An arginine stands out on the surface of this target, a DUF4383 domain-containing protein from Actinomycetes. Its positive charge sits among mostly hydrophobic helices, with a second arginine nearby. Facing it is a 65-residue minibinder built around two helices.

Target sequence: MEIINSRVAALRALSAPQWYALVVGAFLLIRGTTTLIAGADFSLPGSGWRAVPQVLVALLLLAALPRPAVAWRAVLAVGCLYAAEAVIGNLDGGDILGVIPVDARDRVVHPTLAVLALLAVLARFRRRG

Starting binder: SISIKFILKIFVKILKEDVEDALEKVYKKAEKEGGKNASPYTIRAIIFLEILKEFLDFLEEILDD

Predicted starting complex, target first:
């Protein structure tokens, strides 16, 4: 009971970047793992080149989750990454630099993760003001 | 809030589509490997993905309520 209650209280105390890290970290971990289990392809372009970075970003976010100061910086970095991927993927018309495939779902996912990261970081600093 | 629930619904829908695409791929791989005699890794992948699909279906139901 005491452990469960303290974990619930810790969840309620999470800042916006920490919530982003939890939700988006879990999302990317599941996406990347699903691709890898189905048989990742490491040709050019290849689904493995998308899935491995997704898992790595997920692990980064989940590792950053416990510390608020680390979390907002990780979220900002991840947000910048996905903003760049959204722009490049739209300009390249279906892959990122001929390596990472961009499907229809990624065209929604990449900008969404970028916008949510911006909002989470802004919410973190507006709360202080 | 409505915005958070809507975002979570989109995430679950995207994950379901990923899992369905993965299942199609792994079922086709199992057919190429001889169906019932497919690799144990291919069979385990199907089982895991089917369980994940059911879990995601459950999450989608909760979010629709």
């Amino acid at each position: 009971m005491e452990i469960i209650n303290s974990r619930v209280a810790a969840l309620r105390a999470l800042s916006a970047p920490q919530w982003y890290a939890l939700v988006v970290g879990a999302f990317l971990l599941i996406r990347g793992t699903t691709t890898l289990i189905a048989g990742a392809d490491f040709s050019l372009p290849g689904s493995g080149w998308r899935a491995v970075p997704q898992v790595l970003v997920a692990l980064l976010l989940l590792a950053a989750l416990p510390r608020p100061a680390v979390a907002w910086r990780a979220v900002l970095a991840v947000g910048c990454l996905y903003a760049a991927e959204a722009v490049i993927g739209n300009l390249d018309g279906g892959d990122i630099l001929g390596v990472i495939p961009v499907d229809a779902r990624d065209r929604v996912v990449h900008p969404t993760l970028a916008v949510l990261a911006l909002l989470a970081v802004l919410a973190r600093f507006r709360r202080r003001g | 809030s409505i915005s958070i629930k809507f975002i979570l619904k989109i995430f679950v829908k995207i994950l379901k589509e990923d899992v369905e695409d993965a299942l199609e791929k792994v079922y086709k791989k199992a057919e190429k490997e001889g169906g019932k005699n497919a690799s144990p890794y291919t069979i385990r992948a199907i089982i895991f993905l089917e369980i994940l699909k059911e879990f995601l279906d459950f999450l989608e139901e909760i979010l629709d309520d």

Every structure and binding outcome here comes from a prediction model rather than a measurement. Each round mutates the best binder so far, called the parent, and mutations always refer to the binder. That first arginine is the target's R105.

## Round 1: Both helices

Q: On helix 1, I7 rests on target L116, and I14 on target F27, R31, R105 and V109. On helix 2, E54 and E61 have no lasting contact. Do I7F, I14F, E54P and E61S improve, impair or maintain binding?

A: They likely impair it, so the parent stays. F7 adds target T112 and binder A45 reaches target I37, but F14 trades F27 and R31 for V108. The ring may fit that spot poorly, or the proline may disturb helix 2.

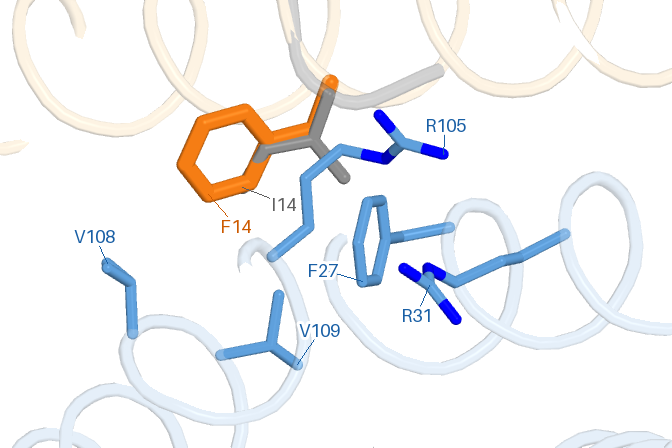
I14F near target F27, R31 and R105, with the old side chain gray, the new one orange and target residues blue. The close-ups each come from a single predicted structure, whose polar contacts are dashed; the description keeps to bonds found in a majority of the models.

## Round 2: Positions 11 and 18

Q: F11 lies against target V23, F27 and L113, while D18 forms salt bridges with target R31 and R105. Would a variant with F11L and D18P beat the parent?

A: Probably not; it would fall far short, and the model cannot place it reliably. Proline removes the negative charge and lacks the backbone NH a helix needs, making it a plausible culprit. Leucine's own effect is unresolved.

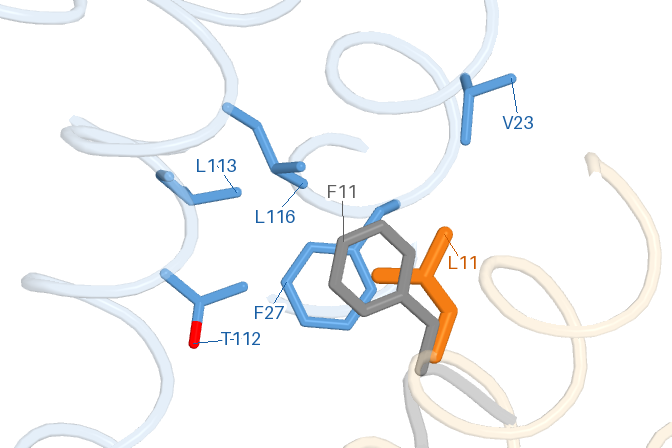
F11L overlaid on the parent's pose, near target V23, F27 and L113.

## Round 3: Around target F27

Q: F11 and I14 both touch target F27, and I14 also reaches the two arginines and V109. Do F11K and I14Y help or hurt?

A: They hurt badly in the prediction, leaving no trustworthy pose. Lysine brings a charge to a greasy patch, and tyrosine is much bulkier than isoleucine. Either could spoil the fit.

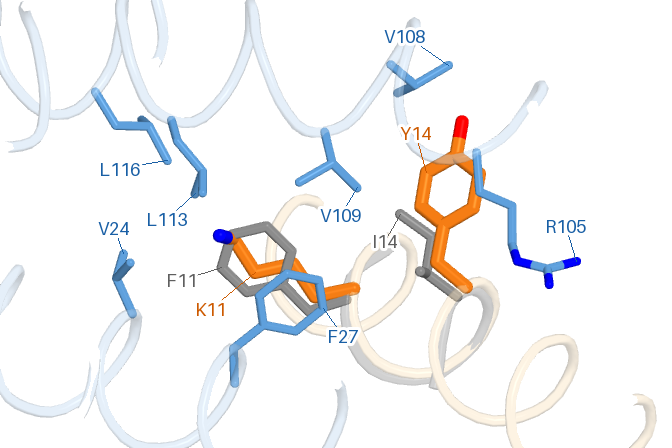
F11K and I14Y overlaid on the parent's pose, near target F27, R105 and V109.

## Round 4: Acids and hydrophobes

Q: F11 covers the target's F27 patch, D18 pairs with both arginines, D21 pairs with R105, and L49 touches target I37. What is the likely effect of F11L, D18P, D21S and L49E?

A: Binding is likely much impaired, and no clear pose emerges. The mutations from round 2 return, now with another acid removed and a charge placed beside I37, so the blame cannot be divided.

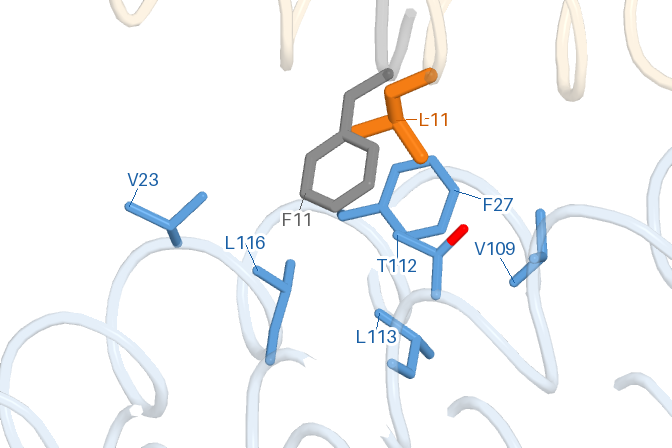
F11L overlaid on the parent's pose, with target V23, F27 and L113.

## Round 5: Along helix 1

Q: L8 grazes target V23, and L15 nestles against target F27, I30 and R31. D21 pairs with R105, and V26 meets target A38. If built, would L8W, L15E, D21E and V26L outbind the parent?

A: Probably not, by a wide margin, and the placement is uncertain. Glutamate at 15 might seem to suit R31, but it would also press a charge against F27 and I30. That is one possible cause among the four mutations.

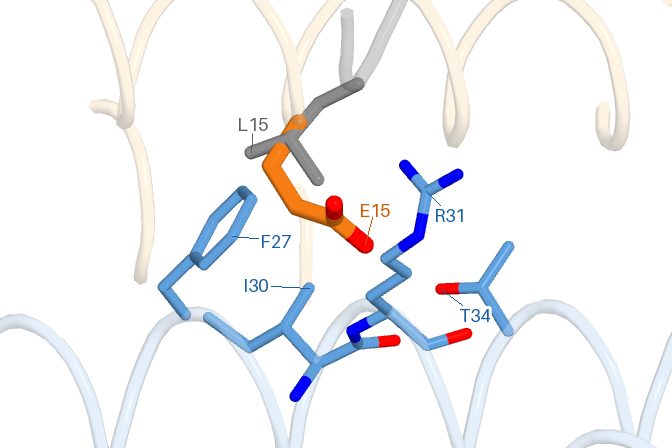
L15E beside target F27, I30 and R31.

## Round 6: Positions 11 and 22

Q: F11 sits on the target's F27 patch, and A22 just brushes target T34 and A38. Do F11Y and A22K help or hurt?

A: They are predicted to hurt greatly, with no dependable pose. Tyrosine's hydroxyl may lack a partner among hydrophobic neighbors, and lysine may be too long for the space alanine occupies.

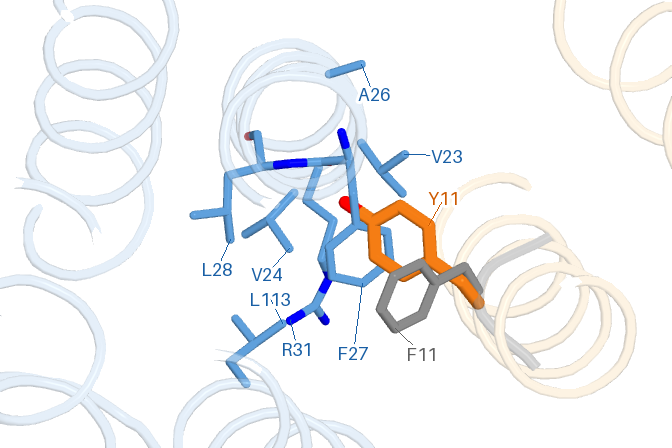
F11Y overlaid on the parent's pose, near target V23, F27 and L113.

## Round 7: Positions 7 and 49

Q: I7 contacts target L116, and L49 contacts target I37. Should we expect I7L and L49T to improve, impair or maintain binding?

A: They likely impair it, and the model settles on no firm pose. Leucine reshapes the side chain at 7, while threonine offers I37 less hydrophobic surface. Both contacts may be sensitive to modest changes.

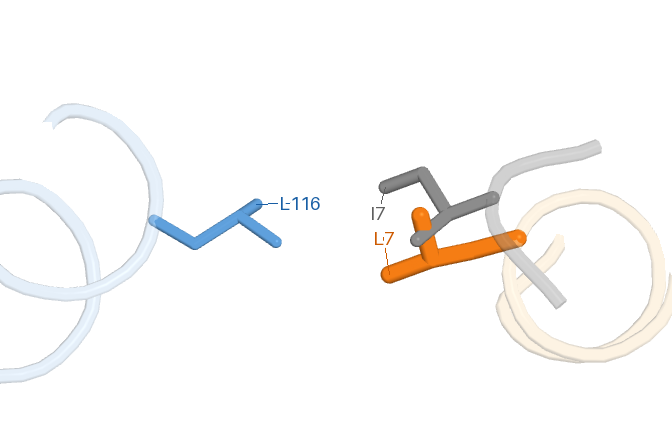
I7L next to target L116.

## Round 8: Positions 10 and 53

Q: Neither I10 on helix 1 nor K53 on helix 2 keeps hold of the target. Would I10L with K53L beat the parent?

A: Most likely, yes, and this becomes the new parent. L10 now meets target V108, and F11 picks up target V24. Leucine branches farther from the backbone than isoleucine, which may improve its reach. L53 stays clear of the target but could contribute by favoring a helix.

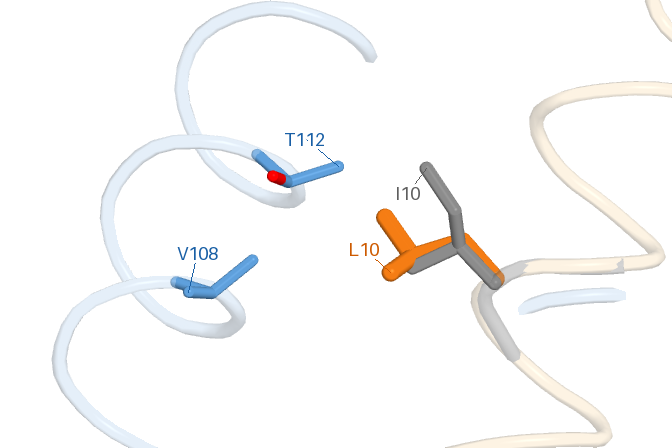
I10L near target V108 and T112.

## Round 9: Positions 7 and 21

Q: I7 leans on target L116, and D21 makes a salt bridge with target R105. Do I7V and D21N help or hurt?

A: They hurt, according to the model. The shorter V7 only skims L116, and neutral N21 lets go of R105. I14 gains a backbone hydrogen bond to R105 but loses its packing there and on V109. F11 leaves V24, and D18 nears the like-charged target D103. Weakening two separate holds may let the helix shift.

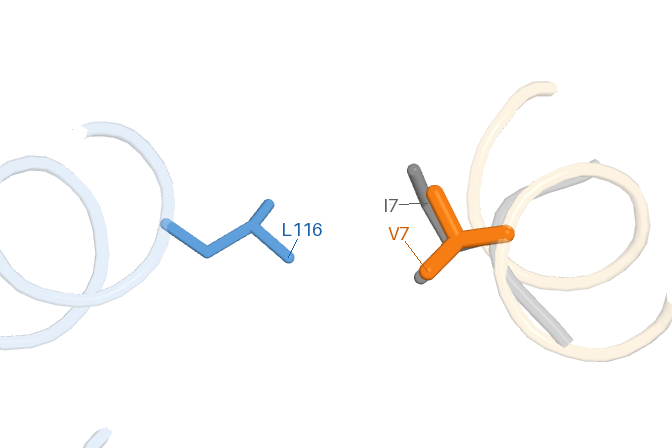
I7V beside target L116.

## Round 10: Two methionines

Q: L10 touches target V108, while E17 both lies along target R105 and pairs with its charge. Do L10M and E17M improve, impair or maintain binding?

A: They likely maintain it, so the parent is kept. M10 adds target T112, while F11 loses V24. M17 gives up the salt bridge but still lies against R105, with a backbone hydrogen bond. The gains and losses may cancel, or this salt bridge may be dispensable.

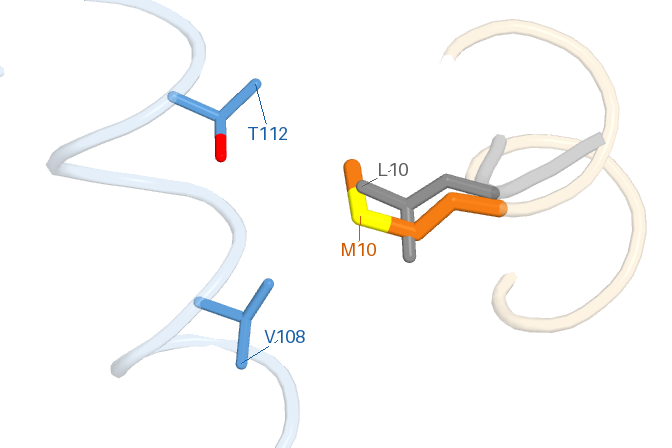
L10M with target V108 and T112.

## Round 11: Added charges

Q: F11 now contacts target V23, V24, F27 and L113, and A22 lightly meets target T34 and A38. Would F11K with A22E outperform the parent?

A: Probably not; it would trail far behind, without a credible pose. Both mutations put charges against uncharged surface, where shedding water is likely to be costly.

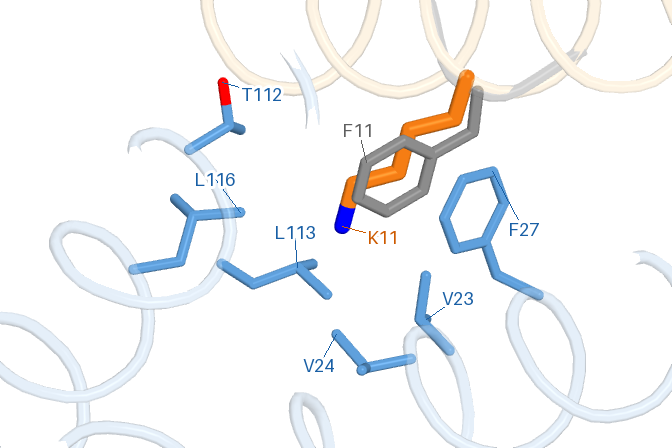
F11K overlaid on the parent's pose, among target V23, V24, F27 and L113.

## Round 12: Positions 26 and 51

Q: V26, on helix 1, rests against target A38. I51, on helix 2, has no regular partner on the target. Do V26M and I51K help or hurt?

A: They help in the prediction, and both are carried forward. M26 keeps A38, K51 stays off the target, and binder Y41 gains a hydrogen bond to the backbone of target I37. Both new residues favor helices more than the old ones, which may help this end settle. Neither is tested alone.

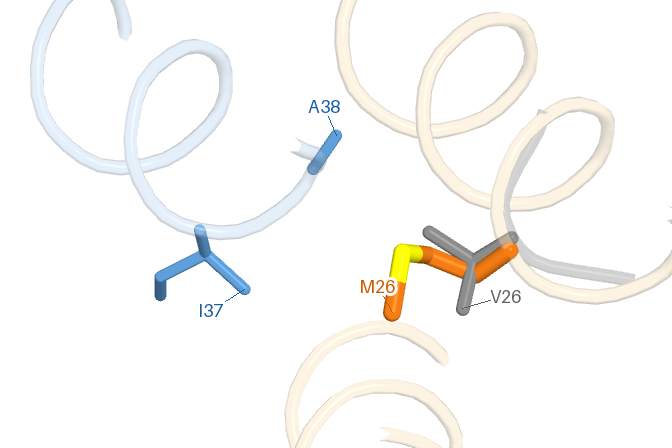
V26M near target I37 and A38.

## Round 13: Positions 11 and 26

Q: F11 sits against target V23, F27 and L113, and M26 against target A38. What should F11Q and M26R do to binding?

A: They likely impair it severely, and the binder finds no convincing position. Both replace hydrophobic contacts with polar groups. Glutamine may be a poor match for the F27 patch even without a charge.

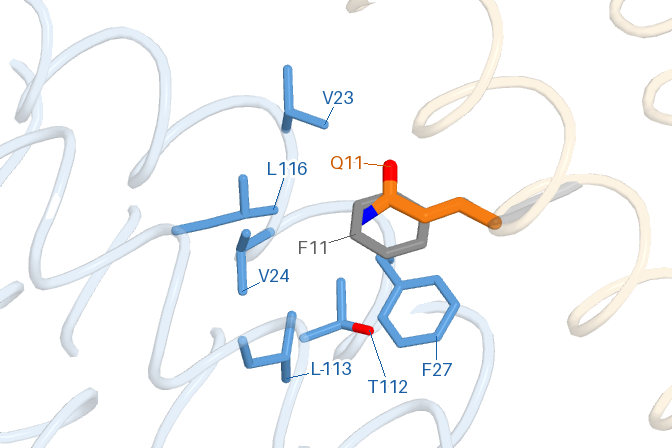
F11Q near target V23, F27 and L113.

## Round 14: Positions 8 and 14

Q: L8 makes glancing contact with target V23, while I14 fits among target F27, R31, R105 and V109. Would L8F with I14Q beat the parent?

A: Probably not; it would be far weaker, with its pose in doubt. Despite the nearby arginines, position 14 may need a compact hydrophobe for F27 and V109. Extra bulk at 8 could also interfere.

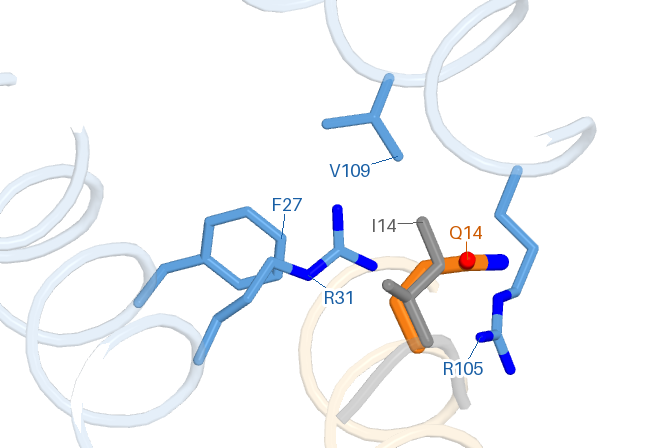
I14Q among target F27, R31, R105 and V109.

## Round 15: The acidic cluster

Q: E17, D18 and D21 all pair with target R105, D18 also pairs with R31, and F48 touches target I37. Do E17Q, D18M, D21E and F48E help or hurt?

A: They are expected to hurt a great deal, and no reliable pose remains. Most of the charge facing the arginines disappears, while a new charge lands beside hydrophobic I37. Either change could be responsible.

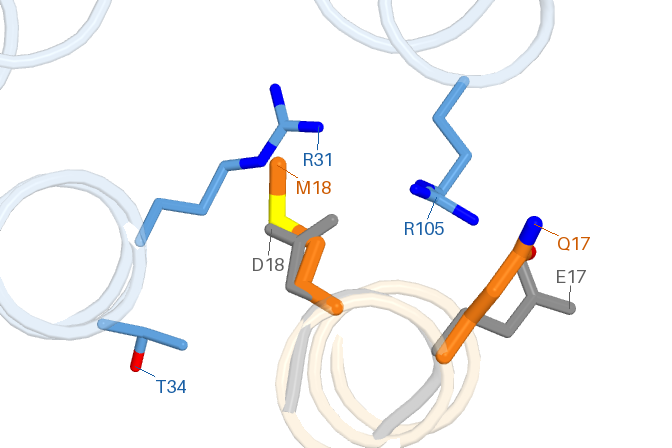
D18M and E17Q overlaid on the parent's pose, near target R31, T34 and R105.

## Round 16: Around target I30

Q: L15 contacts target F27, I30 and R31, and L52 meets I30 from helix 2. Do L15A and L52F improve, impair or maintain binding?

A: They likely impair it. F52 holds on to I30, but A15 hardly reaches F27 or I30. L10 also loses target V108, and D18 approaches target D103. Alanine probably leaves a gap that the larger residue at 52 cannot make up for.

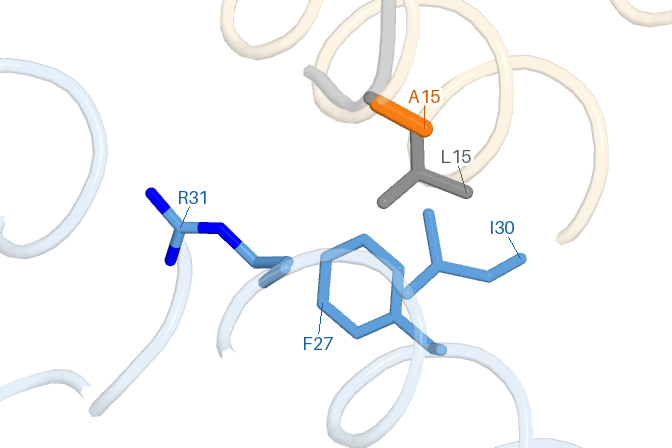
L15A facing target F27, I30 and R31.

## Round 17: Around target R105

Q: E17 and D21 each form a salt bridge with target R105. Would a binder with E17L and D21N surpass the parent?

A: Probably not; it would fall short. L17 still lies along R105, but N21 makes only faint contact. Since round 10 loses the acid at 17 with no net predicted cost, and D21N also appears in round 9's decline, D21 looks like the more valuable charge.

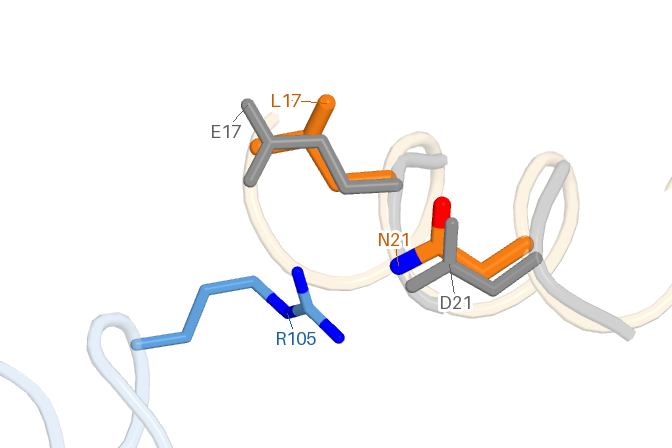
E17L and D21N beside target R105.

## Round 18: Across the binding face

Q: F11 touches target V23, F27 and L113, and E17 pairs with target R105. I43 has no lasting contact, and L52 rests on target I30. Do F11L, E17M, I43T and L52Y help or hurt?

A: They help, the model predicts, and all four pass to the new parent. L11 retains only F27, M17 lies along R105, and T43 stays off the target. Y52 keeps I30 and adds a hydrogen bond to target T33. Binder V19 and L49 gain target T34 and I7 settles on L116, though I14 loses R31.

The new hydrogen bond and packing may explain the gain, but no mutation is isolated. Leucine is tolerated at 11 here, which points toward D18P as the trouble in rounds 2 and 4.

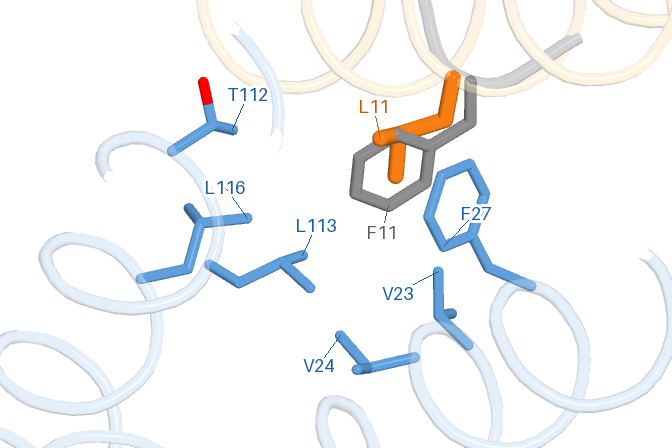
F11L near target V23, F27 and L113.

## Round 19: Positions 7, 10, 49 and 64

Q: I7 meets target L116, L10 meets target V108, and L49 meets target T34 and I37. D64 has no consistent contact. Do I7V, L10F, L49F and D64N improve, impair or maintain binding?

A: They likely impair it greatly, so none is kept. V7 retains L116, F10 adds target V109 and T112, and F49 adds target A38. I14 regains R31, but L15 and D18 lose their packing on it, and V19 leaves T34. The rings may wedge the center apart, though the contacts do not fully explain so large a drop.

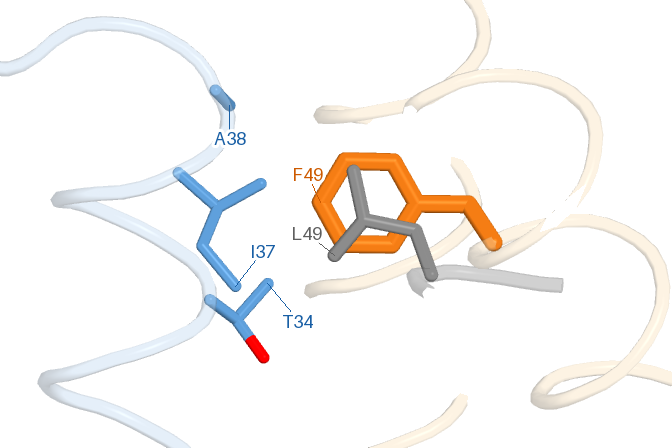
L49F against target T34, I37 and A38.

## What the target wants

The best design comes from round 18 and carries I10L, F11L, E17M, V26M, I43T, I51K, L52Y and K53L. It is predicted to bind far better than the start, with a confidently modeled interface.

Final binder: SISIKFILKLLVKILKMDVEDALEKMYKKAEKEGGKNASPYTTRAIIFLEKYLEFLDFLEEILDD

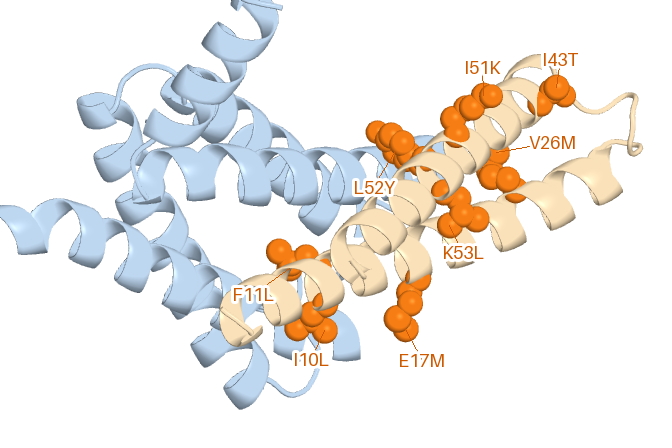
The whole final complex, with the target pale blue, the binder pale orange and the side chains that differ from the start as orange spheres.

Because the mutations come in groups, lessons about single positions are inferences. The predictions favor a hydrophobic stripe along binder helix 1: I7 on target L116, L10 on V108, leucine or phenylalanine at 11 on F27, and I14 and L15 around F27 and its neighbors. Beside that stripe, they favor aspartates at 18 and 21, with D18 serving both target arginines and D21 serving R105. Position 17 can cover R105 with methionine instead of a charge.

Farther along, the favored binder sets V19, M26, F48 and L49 against target T34, I37 and A38, while K25 and Y41 hydrogen-bond to the nearby target backbone. Y52 joins F55 on target I30 and offers its hydroxyl to T33.

The predictions argue against polar or charged residues at 11, 14, 15, 48 and 49, long charged ones at 22, and proline within a helix. They also discourage shrinking I7 or L15, neutralizing D18 or D21, and adding aromatic bulk at 10, 14 or 49, even when it touches more of the target.